# Nanobody substitutions against an NfeD-like domain

The target is the NfeD-like C-terminal domain-containing protein from Actinomycetes.

Target sequence: MARDASAVGRVGELVHPTRGADGPGEVKVRIRGASEIYLAWSEEPLPAGTAVLVVESRGARTVDVVPWSSPLPD

Starting nanobody, numbered sequentially along the chain: QLQLVESGGGLVQPGGSLRLSCAASGFTFSSFPMAWVRQPHGKGLEYIATIYSGGNKTYYSDSVKGRFTISRDNAKNTLYLQMNSLKPEDTAMYYCARLASYKTGIPNYKGQGTQVTVSS

Backbone model:
Amino acid sequence: MARDASAVGRVGELVHPTRGADGPGEVKVRIRGASEIYLAWSEEPLPAGTAVLVVESRGARTVDVVPWSSPLPD
Amino acid sequence: QLQLVESGGGLVQPGGSLRLSCAASGFTFSSFPMAWVRQPHGKGLEYIATIYSGGNKTYYSDSVKGRFTISRDNAKNTLYLQMNSLKPEDTAMYYCARLASYKTGIPNYKGQGTQVTVSS
Repeated sequence: MARDASAVGRVGELVHPTRGADGPGEVKVRIRGASEIYLAWSEEPLPAGTAVLVVESRGARTVDVVPWSSPLPD
Repeated sequence: QLQLVESGGGLVQPGGSLRLSCAASGFTFSSFPMAWVRQPHGKGLEYIATIYSGGNKTYYSDSVKGRFTISRDNAKNTLYLQMNSLKPEDTAMYYCARLASYKTGIPNYKGQGTQVTVSS
């Protein structure tokens, strides 16, 4: 989906936690003023509320994320 | 003391190439995923590329995919960004970043940056 590719490079917030290899969570990402929710996989488990960067789309509204503090500290 | 020191920036013509390096010290480099981000003057940070700790997984933003290559040498504690087919839109301060680890509570850290300017 074109909207899945649009999420790559954006920072979002987990609304449901990830479980590493055991299962995805959900990330909320703003795209052009609208909030979109994707299934999110990460290498390590991450709790809800964690800021994450979307690094890849798997399609089907599923993305890979890494932890990310935005903006980065100066 | 944790340090990330970027180098290799400079002025190049459109279509040119640069290789950025990031020397890491003060932490176990091989245990962390790393990224490059950039900040064009007067704008926010833009994600460029990510590489996992073992070096076997890489990700790129659409804006650089096919032109830039992220790599790492864990024996030398060094992260690289090979930038080919440079465009004026690539002009920015480029930062090496160590990605956060939730498991250990370690936050993101970025270096001081190296300037890349692409102009005729």

Every structure and outcome here is a computed prediction, and none rests on a binding measurement.

## CDR3 and CDR2 at the interface

Problem: Binder N108, in CDR3, lies against target W68, S69 and L72 and hydrogen-bonds to the S69 backbone. With the starting design as the reference, what does N108D do?

Solution: It is predicted to diminish binding, and the reference stays. The mutant cannot be placed reliably on the target. Aspartate has asparagine's shape but adds a charge and lacks its amide donor, which the backbone bond may need.

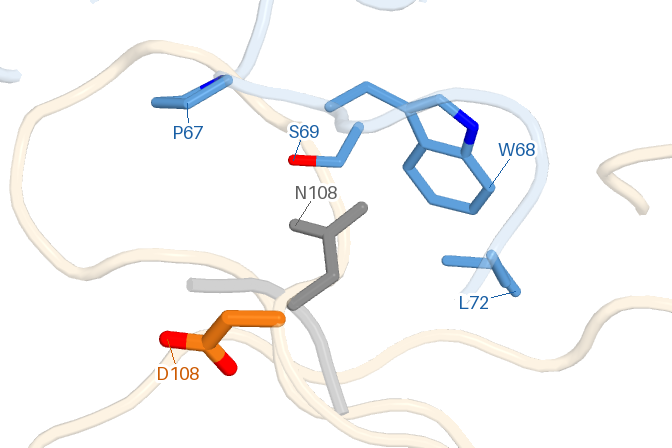
N108D overlaid on the reference pose near target W68, S69 and L72, with the old side chain gray, the new one orange and target residues blue. Only one of the repeated predictions is pictured each time, with dashes for its possible hydrogen bonds; the text counts only contacts that most of the models share.

Problem: Binder L99, early in CDR3, rests on target V66 and W68. How does L99I fare?

Solution: Computed binding goes down, so leucine is kept. The mutant's contacts are uncertain. Both residues are hydrophobic, but isoleucine branches closer to the backbone and may fit this nonpolar patch less well.

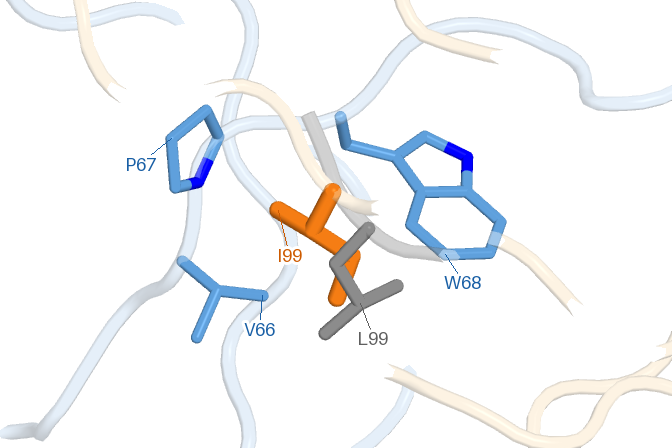
L99I beside target V66, P67 and W68.

Problem: Binder Y52, in CDR2, touches target E43. Binder Y102, in CDR3, lies on target L46 and P47, with a backbone hydrogen bond to E44. What follows from Y52D with Y102F?

Solution: The pair gives a predicted loss and is dropped. No dependable binding mode emerges. Aspartate could be repelled by target E43, and phenylalanine lacks a hydroxyl, but their effects cannot be separated.

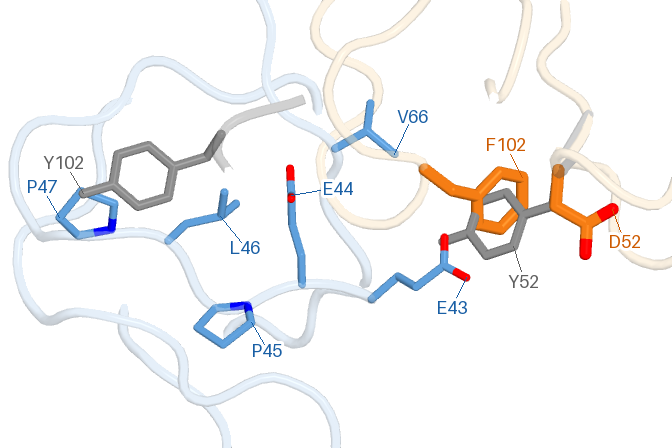
Y52D and Y102F overlaid on the reference pose near target E43, E44, L46 and P47.

Problem: The same binder tyrosines, facing target E43 and the L46–P47 patch, now undergo Y52H and Y102W. How does this mutant compare?

Solution: It comes out behind in the prediction, and both tyrosines stay. Its placement is unclear. Aromatic rings at both sites are apparently not enough, although either substitution could be responsible.

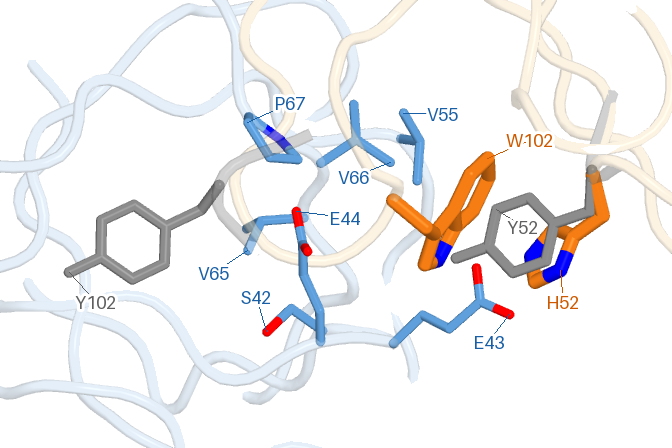
Y52H and Y102W overlaid on the reference pose near target E43, E44, V66 and P67.

## Around target E43 and E44

Problem: Binder S101, in CDR3, only grazes target E44. What is the effect of S101K?

Solution: Predicted binding is about the same, and the reference stands. The lysine finds no lasting partner, while binder V37 and L45 lose touch with target W68 and L72, respectively. A positive charge near a glutamate does not guarantee a salt bridge.

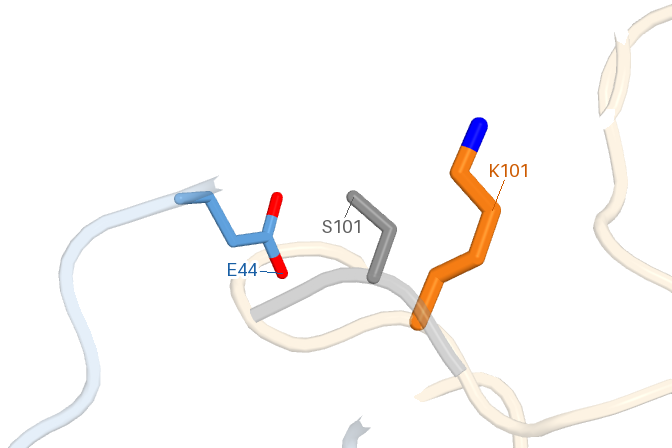
S101K beside target E44.

Problem: Binder P33, in CDR1, brushes target E43, and binder K103, in CDR3, brushes target E44. What do P33Y and K103H do together?

Solution: They are predicted to boost binding, and this mutant becomes the reference. Y33 hydrogen-bonds to target E43 and lies against V66, while H103 remains at the fringe of E44. Binder T50 gains contact with target V55, and binder A100 with target W68 and S69; binder V37 leaves target W68, and binder L99 leaves target V66. Tyrosine's longer reach is a plausible explanation, but neither substitution is tested alone.

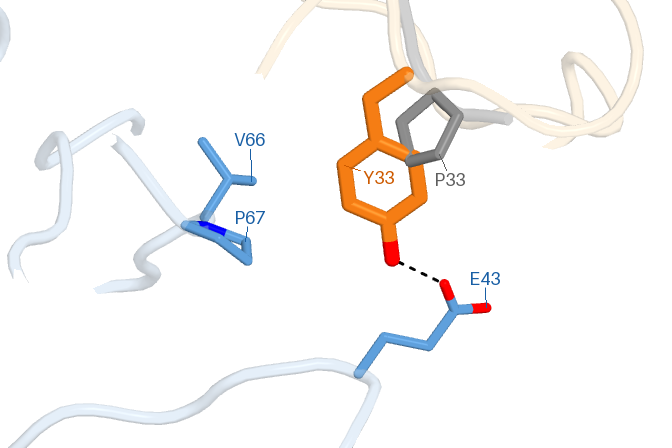
P33Y beside target E43, V66 and P67.

## CDR2 and the following strand

Problem: Binder Y59, just after CDR2, sits against target V55, E56 and D64. Which way does Y59H move the prediction?

Solution: Computed binding goes up, and H59 joins the reference. Histidine keeps those neighbors and adds a hydrogen bond to target E56. Its smaller, polar ring seems well suited to a site where a valine borders acidic side chains.

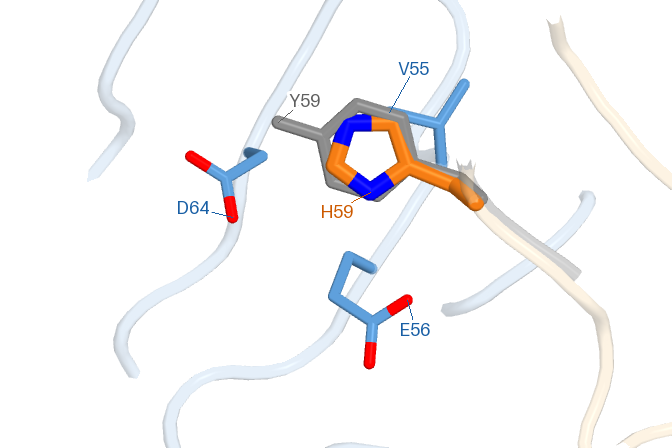
Y59H beside target V55, E56 and D64.

Problem: Binder H59 now contacts target V55, E56 and D64, with a hydrogen bond to E56. What happens with H59I?

Solution: The result is a large predicted loss, so histidine stays. The modelled complex is too uncertain to assign contacts. Unlike histidine and tyrosine, isoleucine offers neither a flat ring nor a polar group, which probably suits the acidic neighbors poorly.

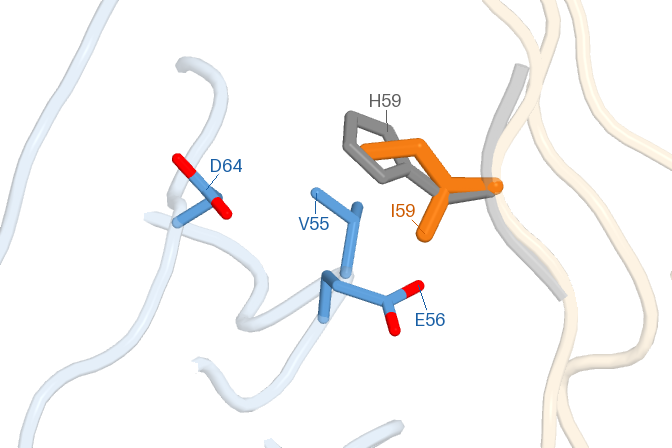
H59I overlaid on the reference pose near target V55, E56 and D64.

Problem: In this reference, binder Y52 touches both target E43 and V66. How does Y52L fare?

Solution: It is expected to reduce affinity sharply and is not kept. The mutant has no trustworthy docked position. In these surroundings, leucine may fail to span the space between target E43 and V66 as tyrosine does.

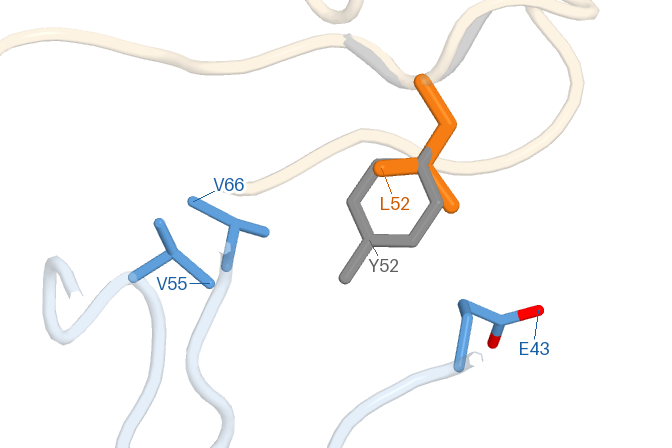
Y52L overlaid on the reference pose near target E43, V55 and V66.

Problem: Y52F removes the hydroxyl from the binder ring that meets target E43 and V66. What is the outcome?

Solution: Computed binding goes down steeply, and Y52 stays. There is no reliable set of new contacts. The hydroxyl seems to matter in this background, but the reference shows no hydrogen bond from it to the target, so the contacts do not explain why.

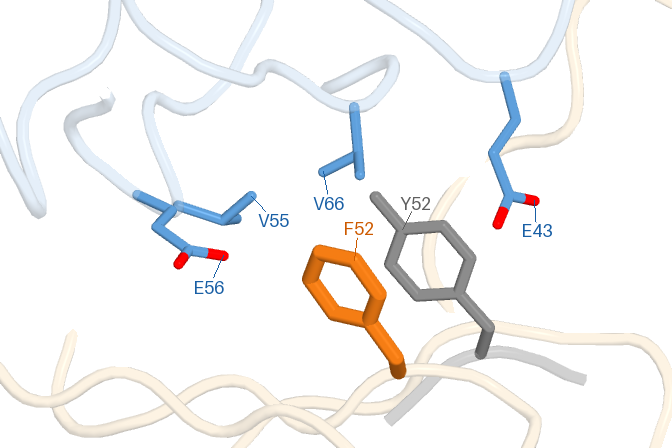
Y52F beside target E43, V55, E56 and V66.

## Target S69 and V55

Problem: Binder N108 touches target W68, S69 and L72, and both its side chain and its backbone hydrogen-bond to the S69 backbone. What does N108A do?

Solution: The mutant comes out behind in the prediction and is set aside. A108 retains only a backbone hydrogen bond to target S69. Together with N108D, this suggests that the amide side chain contributes through both its fit and its hydrogen bond.

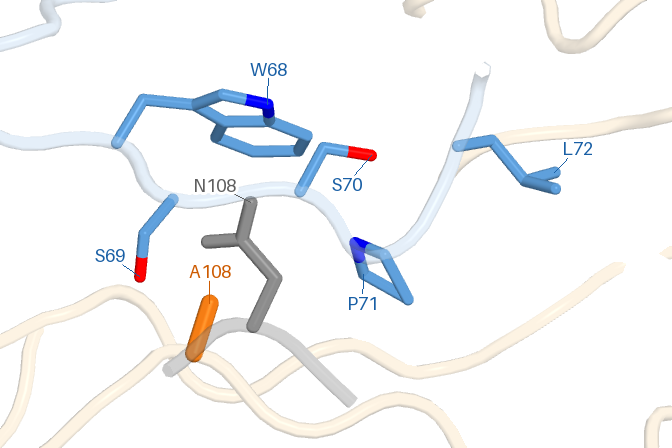
N108A beside target W68, S69 and L72.

Problem: Binder T50, at the base of CDR2, rests on target V55. How does T50V compare?

Solution: It is expected to enhance affinity, and V50 enters the reference. Valine still meets target V55, and trading a hydroxyl for a methyl probably suits that nonpolar partner. The predicted gain comes even though binder H59 loses its hydrogen bond to target E56 and binder K57 now lies near the similarly charged target R58.

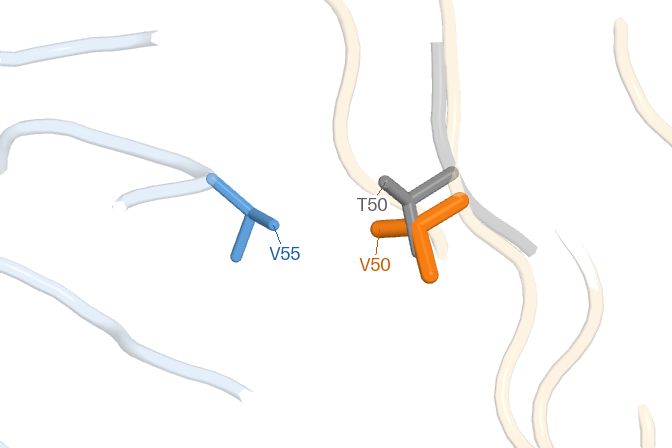
Binder T50V beside target V55.

Problem: Binder V50 contacts target V55, while binder N108 lies on target W68 and L72 and bonds to the S69 backbone. What comes of V50A with N108E?

Solution: The pair is predicted to diminish binding greatly, and the reference holds. How the mutant would sit is unresolved. Alanine may leave a gap beside target V55, and glutamate is longer than asparagine and lacks its donor, but the share of each is unknown.

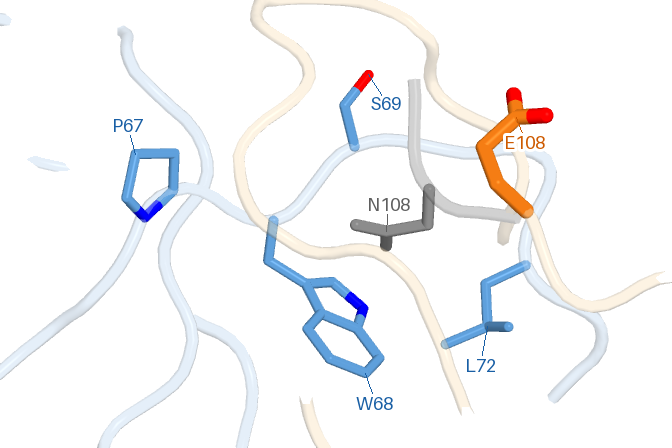
N108E overlaid on the reference pose near target P67, W68, S69 and L72.

## Between target E43 and E56

Problem: Binder Y52 lies against target E43 and V66. What is predicted for Y52K?

Solution: A large predicted loss follows, and tyrosine is retained. No convincing complex forms in the model. Lysine could in principle pair with target E43, but a flexible, charged chain is probably a poor replacement for a ring next to V66.

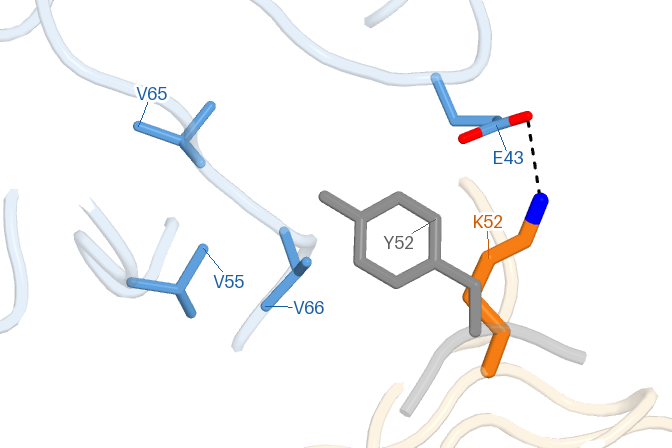
Y52K beside target E43, V55 and V66.

Problem: Binder Y52 meets target E43 and V66, and binder H59 meets target V55, E56 and D64. How does Y52L combined with H59Y fare?

Solution: It comes out roughly level in the prediction, so the reference is unchanged. L52 touches only target E43, Y59 keeps histidine's neighbors, and binder Y33 gains target P67. Binder K57 is no longer close to target R58, and binder K65 loses its salt bridge to target E56.

Y52L alone gives a large predicted loss in an earlier reference, so its cost appears to depend on context. The two leucine mutants differ at both binder positions 50 and 59, and the contacts do not reveal what makes leucine tolerable here.

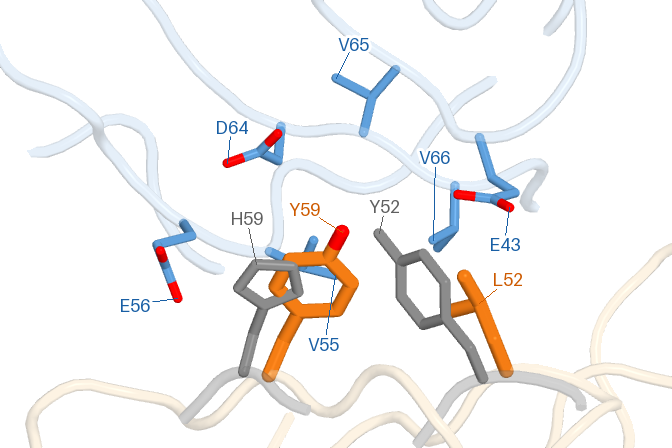
Y52L and H59Y beside target E43, V55, E56, D64 and V66.

## Along target V66 to S70

Problem: Binder A100, in CDR3, nestles against target P67, W68 and S69. What does A100N do?

Solution: The mutant falls far behind in the prediction, and alanine stays. N100 touches only target S69, and binder L99 loses the contact with target V66 that it has in this reference. The larger, polar side chain probably keeps the loop from settling closely.

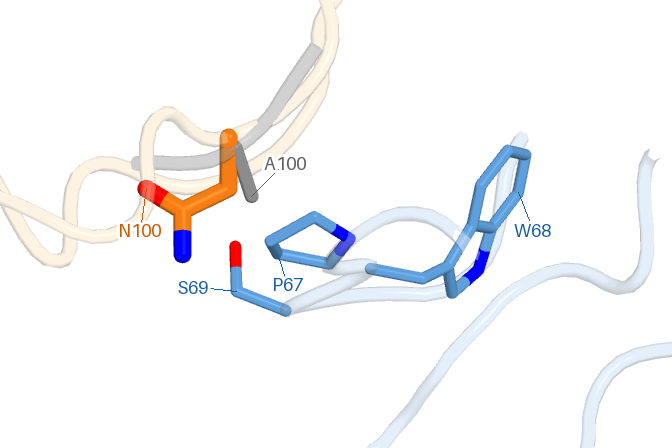
A100N beside target P67, W68 and S69.

Problem: Binder Y102 covers target L46, P47 and P67. What is the effect of Y102L?

Solution: It is expected to reduce affinity, so Y102 remains. Leucine reaches only target P47. Aromatic rings often stack well on prolines, and the broader tyrosine probably bridges a patch that leucine cannot.

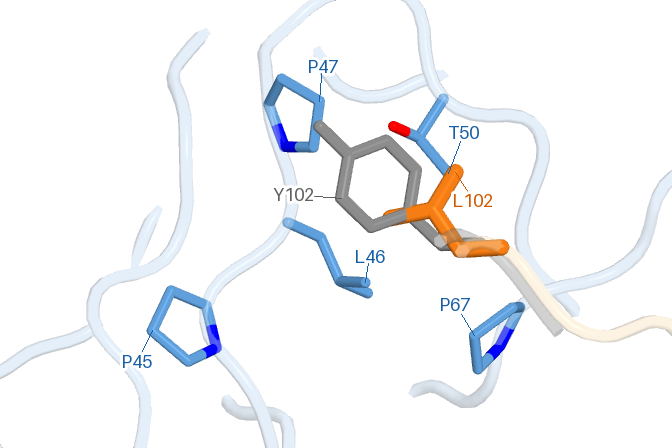
Y102L beside target L46, P47 and P67.

Problem: Y52N puts a short amide where the binder's ring contacts target E43 and V66. How does computed binding respond?

Solution: It goes down markedly, and the reference is kept. N52 touches and hydrogen-bonds to target E43 but misses V66. Binder Y33, H59 and N108 gain hydrogen bonds to target E43, E56 and the S70 backbone, respectively. Meanwhile, binder K57 loses its salt bridge to target E43, binder L99 leaves target V66, and binder N108 loses its bond to target S69. The new hydrogen bonds apparently do not make up for these losses.

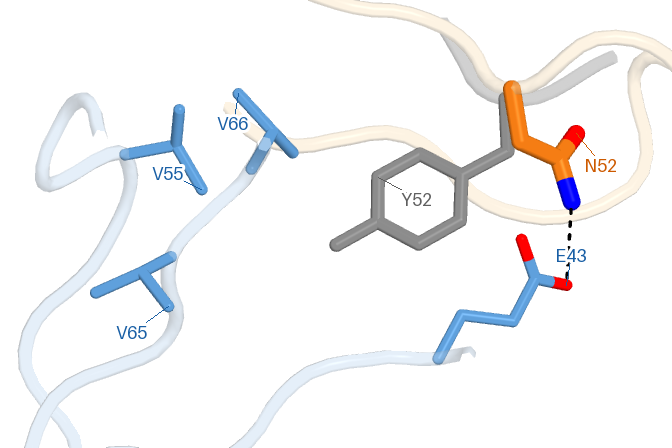
Y52N beside target E43, V55 and V66.

Problem: Binder P107, in CDR3, makes only glancing contact with target S69. What follows from P107T?

Solution: Predicted binding is essentially unchanged, and proline stays. T107 skims target S69 and S70. Binder Y33 and N108 gain hydrogen bonds to target E43 and the S70 backbone, respectively, while binder K57 loses its salt bridge to target E43. The position seems peripheral, and the changes elsewhere may offset one another.

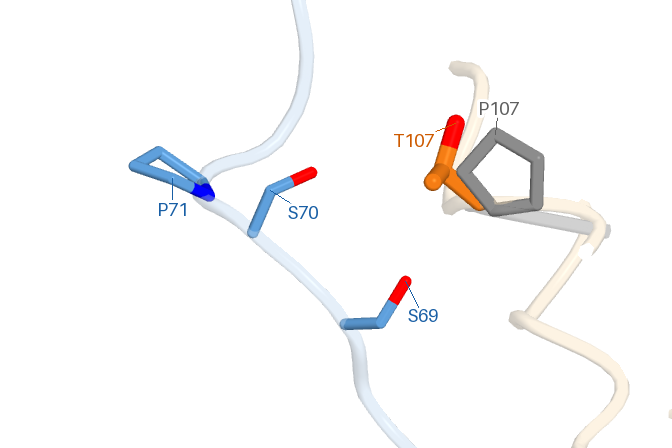
P107T beside target S69, S70 and P71.

## The whole interface

The best design carries P33Y, T50V, Y59H and K103H. It comes out far ahead of the start in the prediction, and its interface is modelled with confidence.

Its sequence: QLQLVESGGGLVQPGGSLRLSCAASGFTFSSFYMAWVRQPHGKGLEYIAVIYSGGNKTHYSDSVKGRFTISRDNAKNTLYLQMNSLKPEDTAMYYCARLASYHTGIPNYKGQGTQVTVSS

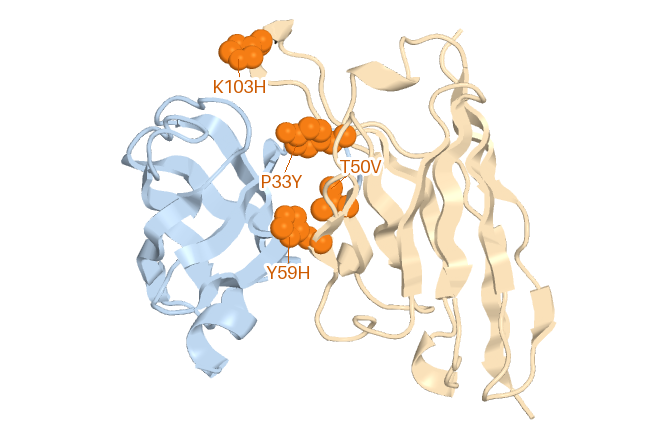
The final complex, with the target pale blue, the binder pale orange and the side chains that differ from the start as orange spheres.

The predictions favor a binder that covers this target's nonpolar surface closely. In CDR3, that means leucine at 99 against target V66 and W68, a small alanine at 100 against target P67 to S69, and a broad tyrosine at 102 across target L46, P47 and P67. Asparagine at 108 fits against target W68 and L72 while bonding to the S69 backbone.

Around CDR2, they favor a nonpolar valine at 50 on target V55, a polar histidine ring at 59 beside target E56 and D64, and tyrosine at 52 between target E43 and V66, with leucine tolerated there only in the mutant that also has V50 and Y59. Binder Y33, favored together with H103, adds cover on target V66. Binder Y47, K57, K65 and K110 also contact the target, but their preferences are untested.

The predictions argue against an acidic or shortened side chain at binder position 108, asparagine at 100, isoleucine at 59 or 99, leucine at 102 and most replacements at 52. The substitutions at the peripheral positions 101 and 107 bring no predicted gain, and extra hydrogen bonds appear to be a poor trade for close packing.